# Interface Substitutions in a Minibinder Against a DUF4188 Domain-Containing Protein

The target was a DUF4188 domain-containing protein.

Target sequence: MGNQKMKGRYTTPGDRDVTVFVIGMKINKWRAVHKGLPVLIAMPPMIKELSINKELGCMGIQSYIQFPTTMMIQYWNSKEQLLAYAKAPKHLKAWRTFNKRTKGNDAVGIYHETYIVPKGAYESIYVNMPSLGLGKALGTEPVTKATGTANERMGRTAGK

Starting binder sequence: EEPPINELSEEELEEFMEEAVASVKEDVKELAPDLDDEEKDKAIKATVRILEKYFKYELKKANQ

Backbone model:
């Protein structure tokens, strides 16, 4: 269902705040790939938990693998819900194991970025695309005369 | 300055993969203890498939 192409031009609603969390990992030394396993093994159960338990605040997740890297984008209702999940015991266990294995070496790299984006400060466009990313998180709607340009899509609720 | 993966013999690469699979099994047991045996097996197989694809990538890179 979520992979079906939306024929034509679509956008997302812009009427709510979104917290965006990007996290990625890179294998720097192929011999040490086992040091990244805690993160890789923890990802599918986390995705399932967040998908089933929507009250936790995650609206959607998009994941990518392009060796030697992985990347995940998470769309959250709020910063507070994201931070509360980051403190969850199962999540912390995987991170502690990863940190033990990578302490004092550069075999595996990791990064994250957090963006707190107010309503009206983002936009999207989907042309003959399946619903993914922000569109999966917020749902999609057809582009109209009022939402034809990026400025129109971003300005719908900003400063109003 | 890590040597390329294609400098391993076929036997050495098999041993390395066996060690990697053993690590996956140990980590699934430790990090996902609530899964039943069937779900643990699925998690192990999925992770091993990712590792196999990663090693294929490294072999292609080394053979360029």
């Amino acid at each position: 269902m979520g992979n079906q192409k939306m024929k034509g031009r679509y956008t997302t609603p812009g009427d709510r705040d979104v917290t965006v969390f990007v996290i990625g990992m890179k294998i720097n030394k192929w011999r040490a790939v086992h040091k990244g396993l805690p993160v890789l093994i923890a990802m599918p159960p986390m995705i399932k938990e967040l998908s089933i338990n929507k009250e936790l605040g995650c609206m959607g997740i998009q994941s990518y693998i392009q060796f030697p890297t992985t990347m995940m984008i998470q769309y959250w209702n709020s910063k507070e819900q994201l931070l509360a999940y980051a403190k969850a015991p199962k999540h912390l266990k995987a991170w502690r194991t990863f940190n033990k294995r990578t302490k004092g070496n550069d075999a595996v790299g990791i990064y994250h970025e957090t963006y707190i984006v107010p309503k009206g400060a983002y936009e999207s466009i989907y042309v003959n695309m399946p619903s993914l990313g922000l569109g999966k998180a917020l749902g999609t709607e057809p582009v109209t005369k009022a939402t034809g340009t990026a400025n129109e899509r971003m300005g719908r609720t900003a400063g109003k | 300055e890590e040597p390329p993966i294609n400098e391993l013999s076929e036997e050495e690469l098999e041993e390395f993969m066996e060690e990697a699979v053993a690590s996956v099994k140990e980590d699934v047991k430790e990090l996902a203890p609530d899964l039943d045996d069937e779900e643990k097996d699925k998690a192990i197989k999925a992770t091993v498939r990712i590792l196999e694809k990663y090693f294929k990538y490294e072999l292609k890179k080394a053979n360029q």

All structures and binding outcomes described here were computed predictions rather than measurements.

## Round 1

The starting binder took on F16Y and D27E, and the predicted result was a loss of binding. In helix 1, Y16 kept the phenylalanine's contacts with target W30 and R31 and added a hydrogen bond to the R31 backbone. E27 retained the salt bridge to target R101 but shifted from I41 to L37, while binder D34 lost its salt bridge to target K90. These changes may have outweighed the new bond.

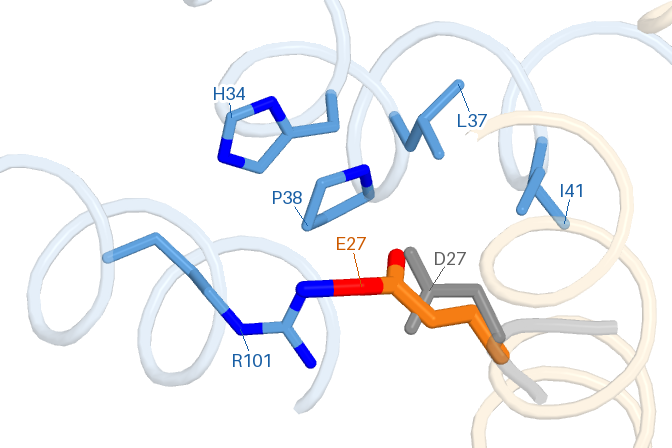
D27E, with the old side chain in gray, the new one in orange, and target L37, I41 and R101 in blue. In every panel, a dashed line is a polar contact in that particular model; a bond that most other predictions lack is treated as absent in the text.

## Round 2

Predicted affinity after P3D, I5L and Y54L stood far below that of the starting design. P3 and I5, in the N-terminal loop, had touched target W30, while Y54 in helix 2 had nestled among target I27, W30, V33, F67 and P68. Leucine may have been too small for that site, but the variant could not be placed reliably.

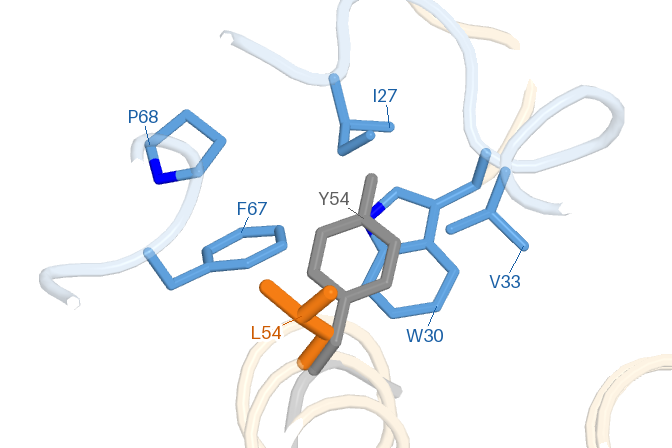
Y54L beside target I27, W30, V33, F67 and P68.

## Round 3

The computed effect of E7S, S23L and D27Y on affinity was beneficial. In helix 1, L23 rested against target H34, which serine had only grazed. Y27 exchanged the salt bridge to target R101 for a hydrogen bond and reached beyond I41 to L37, P38 and T97. Position 7 made no lasting contact, so broader nonpolar burial seemed the likeliest explanation. All three substitutions were carried forward.

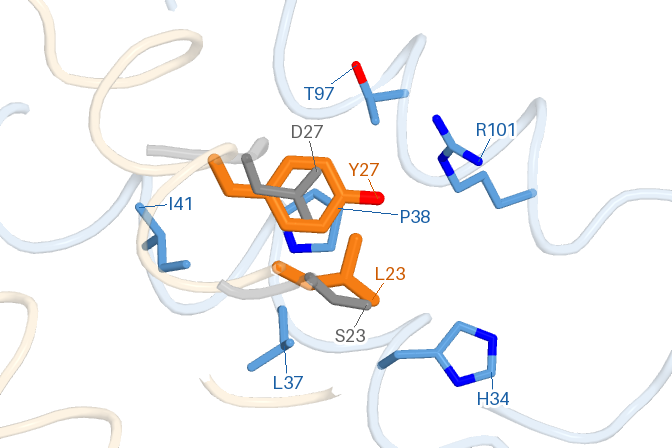
D27Y and S23L with target H34, L37, P38, I41, T97 and R101.

## Round 4

L31N with E58Q was a heavy loser in predicted binding, and no dependable complex emerged. L31 in helix 1 had lain against target P38 and K93, and E58 in helix 2 against target W30. Replacing leucine with a polar amide plausibly spoiled a hydrophobic contact, although E58Q may have contributed.

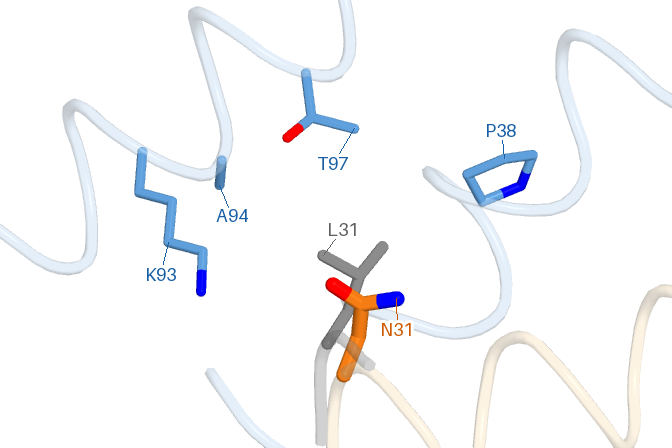
L31N near target P38, K93, A94 and T97.

## Round 5

With P4L and F16V, the binder was expected to hold the target far more loosely than the best design so far. Loop residue P4 had only brushed target W30, whereas F16 had covered target W30, R31 and V33. Valine probably could not span that surface, though the variant's binding mode remained uncertain.

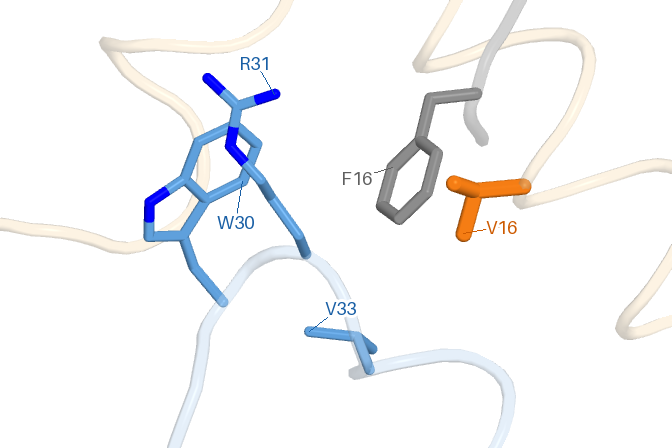
F16V beside target W30, R31 and V33.

## Round 6

P3Y with Y54V was modelled as strongly unfavorable, with no reliable placement on the target. P3 had hydrogen-bonded to target W30 through its backbone, and its ring may have steadied the loop. As in round 2, positions 3 and 54 changed together, so losing proline could not be separated from losing the aromatic contacts of Y54.

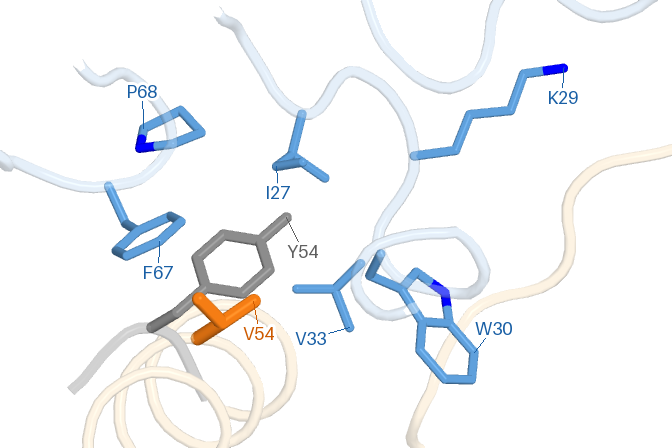
Y54V among target I27, W30, V33, F67 and P68.

## Round 7

When the binder took on F16W and Y54W, the predicted result was a large loss of binding. Both original rings had contacted target W30 and V33, and their replacements gave no trustworthy pose. Aromatic character alone was apparently insufficient, perhaps because the larger indoles crowded this shared patch.

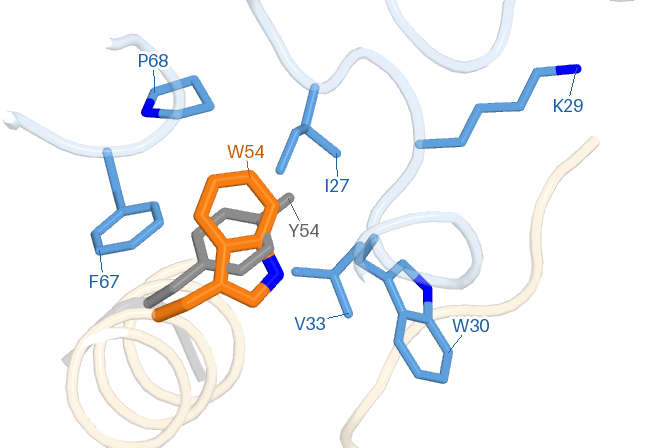
Y54W with target I27, W30, V33, F67 and P68.

## Round 8

Computed affinity after E2H and V24T fell far below that of the best design so far. H2 stayed against target K29 and W30 but lacked glutamate's hydrogen bonds to the W30 and R31 backbone. In helix 1, the more polar T24 only skimmed target L37, where valine had packed. Either change could have accounted for the decline.

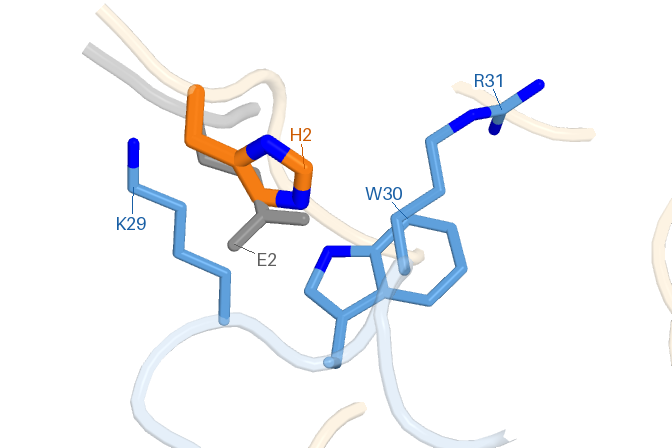
E2H beside target K29, W30 and R31.

## Round 9

The expected effect of Y27A and E30R on affinity was severely detrimental, and the complex could not be modelled confidently. Alanine removed the ring that had covered target L37, P38, I41 and T97, along with its hydrogen bond to R101. One helical turn away, E30R put a positive charge near target K93, possibly adding repulsion.

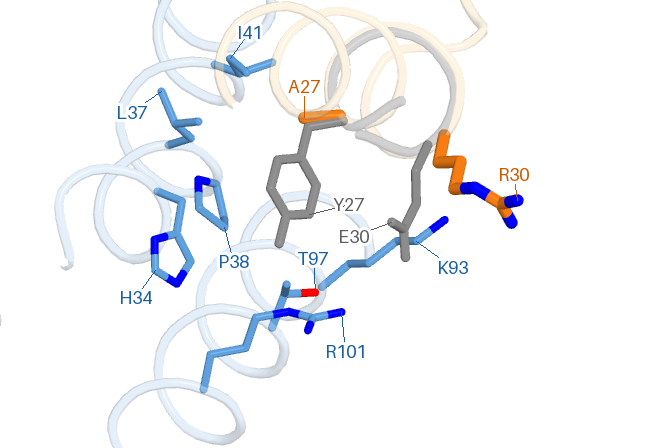
Y27A and E30R laid onto the earlier design's pose, with target L37, I41, K93 and R101.

## Round 10

I5L with L23A lost by a wide margin in predicted binding. L5 still met target W30, but A23 scarcely reached target H34, on which leucine had rested. Binder contacts with target P45 and K90 also disappeared. This suggested a need for bulk at position 23, without ruling out a cost from I5L.

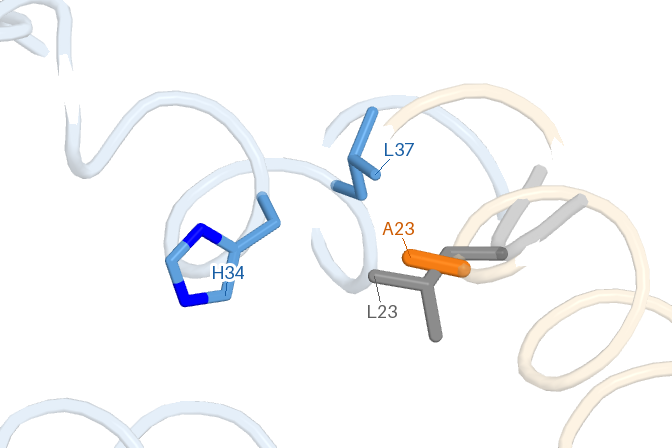
L23A opposite target H34 and L37.

## Round 11

With E1K, A32I and L35R, the binder was predicted to bind much more loosely, and its position was unresolved. E1 had formed a salt bridge with target K29, which lysine could not reproduce. A32 and L35, in the loop between the helices, had both touched target P45, where added bulk or charge may have fitted poorly.

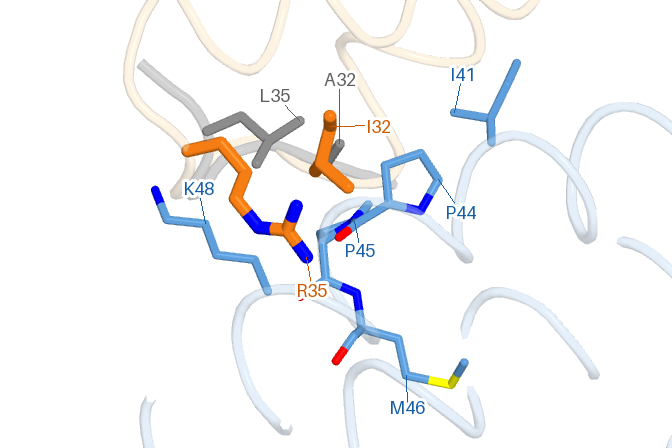
L35R and A32I laid onto the earlier design's pose, near target P44, P45 and K48.

## Round 12

I5L with T47V was computed to be highly unfavorable. L5 retained the contact with target W30, and V47 in helix 2 touched target I41 as threonine had. Binder I50 and L51 lost contact with target L40 and F67, respectively, but these modest changes did not readily explain so large a drop.

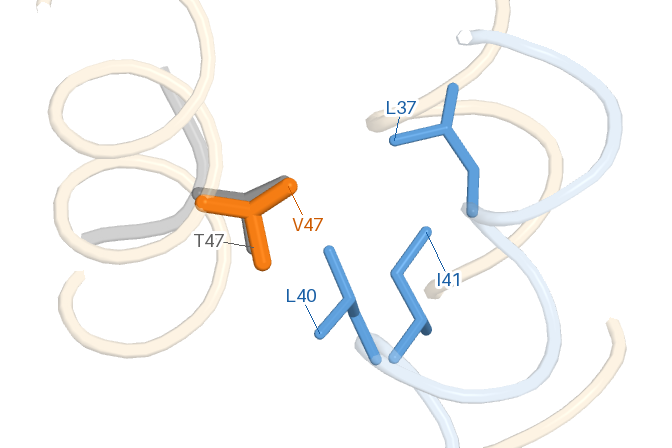
T47V near target L37, L40 and I41.

## Round 13

Introducing E1Y and I5D resulted in a large predicted loss of binding. Y1 gave up the salt bridge to target K29, and D5 formed one instead, replacing isoleucine's packing against target W30 with a backbone hydrogen bond. Binder E2 also lost its hold on target K29 and W30. The new polar contacts seemingly did not compensate for the disturbed loop.

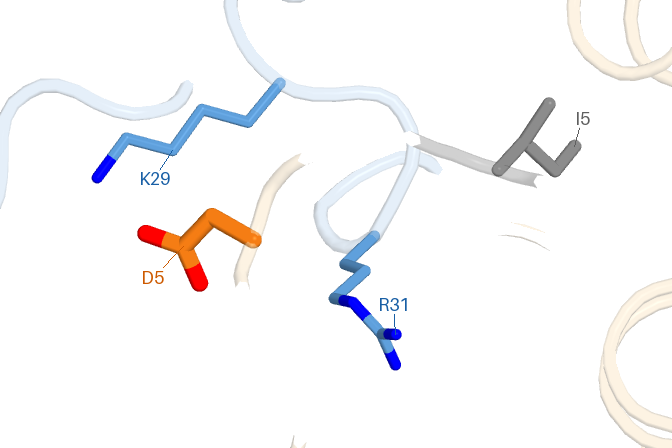
I5D with target K29 and R31, the old binder laid onto the new pose.

## Round 14

Predicted affinity after A20L and A43V stood above that of the best design so far. In helix 1, A20 had only grazed target L37, whereas L20 reached target V33 and H34. In helix 2, V43 met target P44, where alanine had made no steady contact. Both larger nonpolar side chains probably filled unused space, and both were retained.

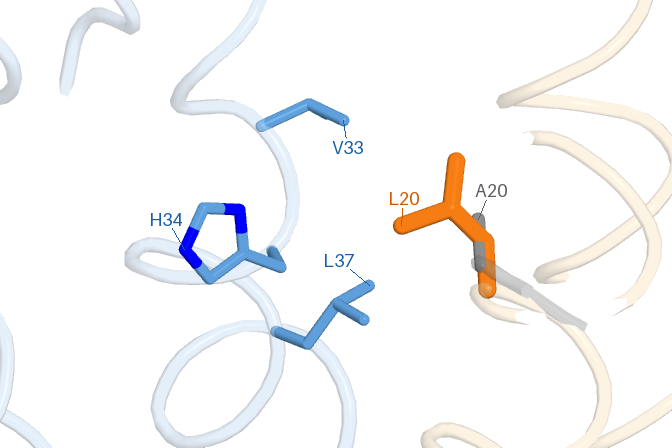
A20L beside target V33, H34 and L37.

## Round 15

L8I and L51I had essentially no expected effect on affinity. I8 preserved the loop's contact with target W30, while I51 in helix 2 kept target V33 but lost L37. Binder E58 also parted from target W30. The two sites appeared to tolerate a change of branching at constant size, but the substitutions were not adopted.

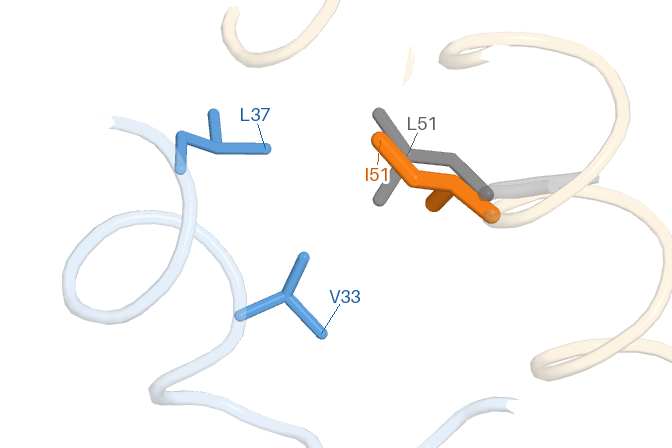
L51I beside target V33 and L37.

## Round 16

E2Q with L35R was a heavy loser in modelled binding. Q2 kept the hydrogen bond to the backbone of target W30 but lost that to R31. R35 still touched target P45, as leucine had, but brought a positive charge close to target K48, and binder A32 and V43 lost their contacts with target P45 and P44. Weaker anchoring and repulsion were both plausible causes.

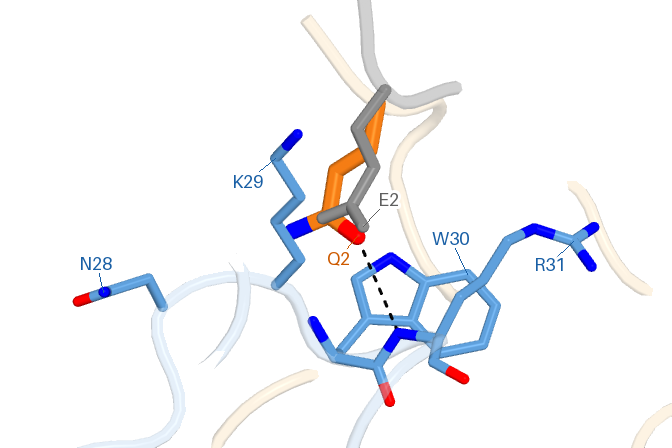
E2Q with target N28, K29, W30 and R31.

## Round 17

With A22E and E26K, the binder was predicted to bind more tightly than the best design so far, and both were kept. Neither helix 1 position had made steady contact before. E22 still made none, and K26 lay near the like charge of target R101, so the local contacts did not explain the gain. The effect may have been indirect, since binder I50, L51 and Y54 gained contacts with target L40, F67 and I27, respectively.

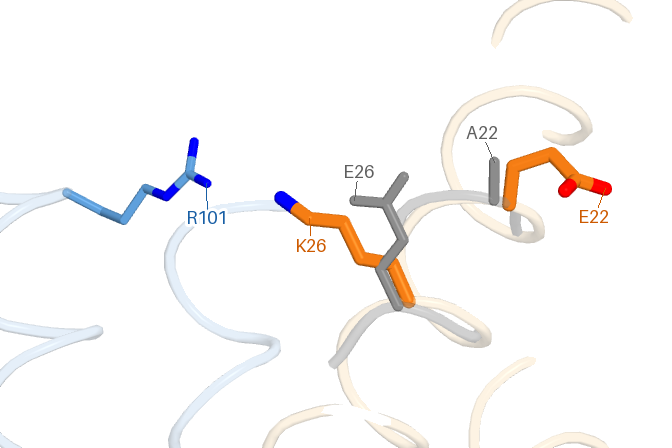
E26K and A22E shown with target R101.

## The final design and the target's preferences

The best design overall carried E7S, A20L, A22E, S23L, E26K, D27Y and A43V. It was predicted to bind far better than the starting design, with a confidently modelled interface.

Final binder sequence: EEPPINSLSEEELEEFMEELVELVKKYVKELAPDLDDEEKDKVIKATVRILEKYFKYELKKANQ

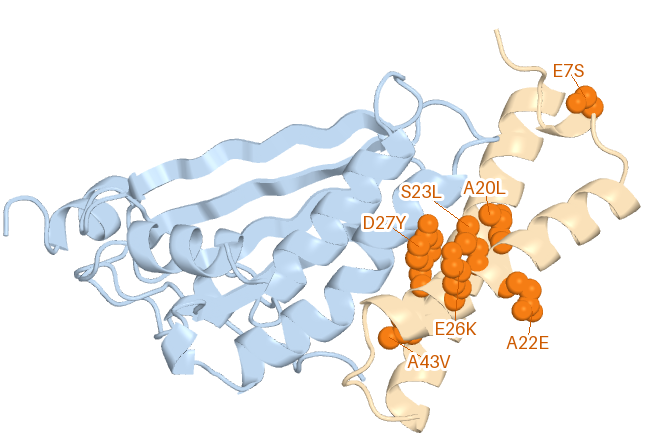
The final complex, with the target in pale blue, the binder in pale orange, and side chains that differ from the start as orange spheres.

Because every round combined substitutions, preferences at single positions remained inferences. Around target W30, V33 and F67, the predictions favored retaining binder F16 and Y54, with nonpolar support from I5, L8, I50 and L51; isoleucine was tolerated at 8 and 51. They also favored keeping binder P3 and E2, whose carboxylate bonded to the target backbone.

Along the target helix from V33 to P45, the predictions favored broad hydrophobic coverage: leucine at binder positions 20, 23, 31 and 35, valine at 24 and 43, and a tyrosine at 27 that also hydrogen-bonded to target R101. Acidic binder residues D34 and E39 complemented target K90 and K48.

The predictions disfavored variants that shrank or enlarged the rings at binder positions 16 and 54, cut 23 or 27 back to alanine, replaced E2, made 5, 24 or 31 polar, or placed arginine at 30 or 35 beside the target's lysines.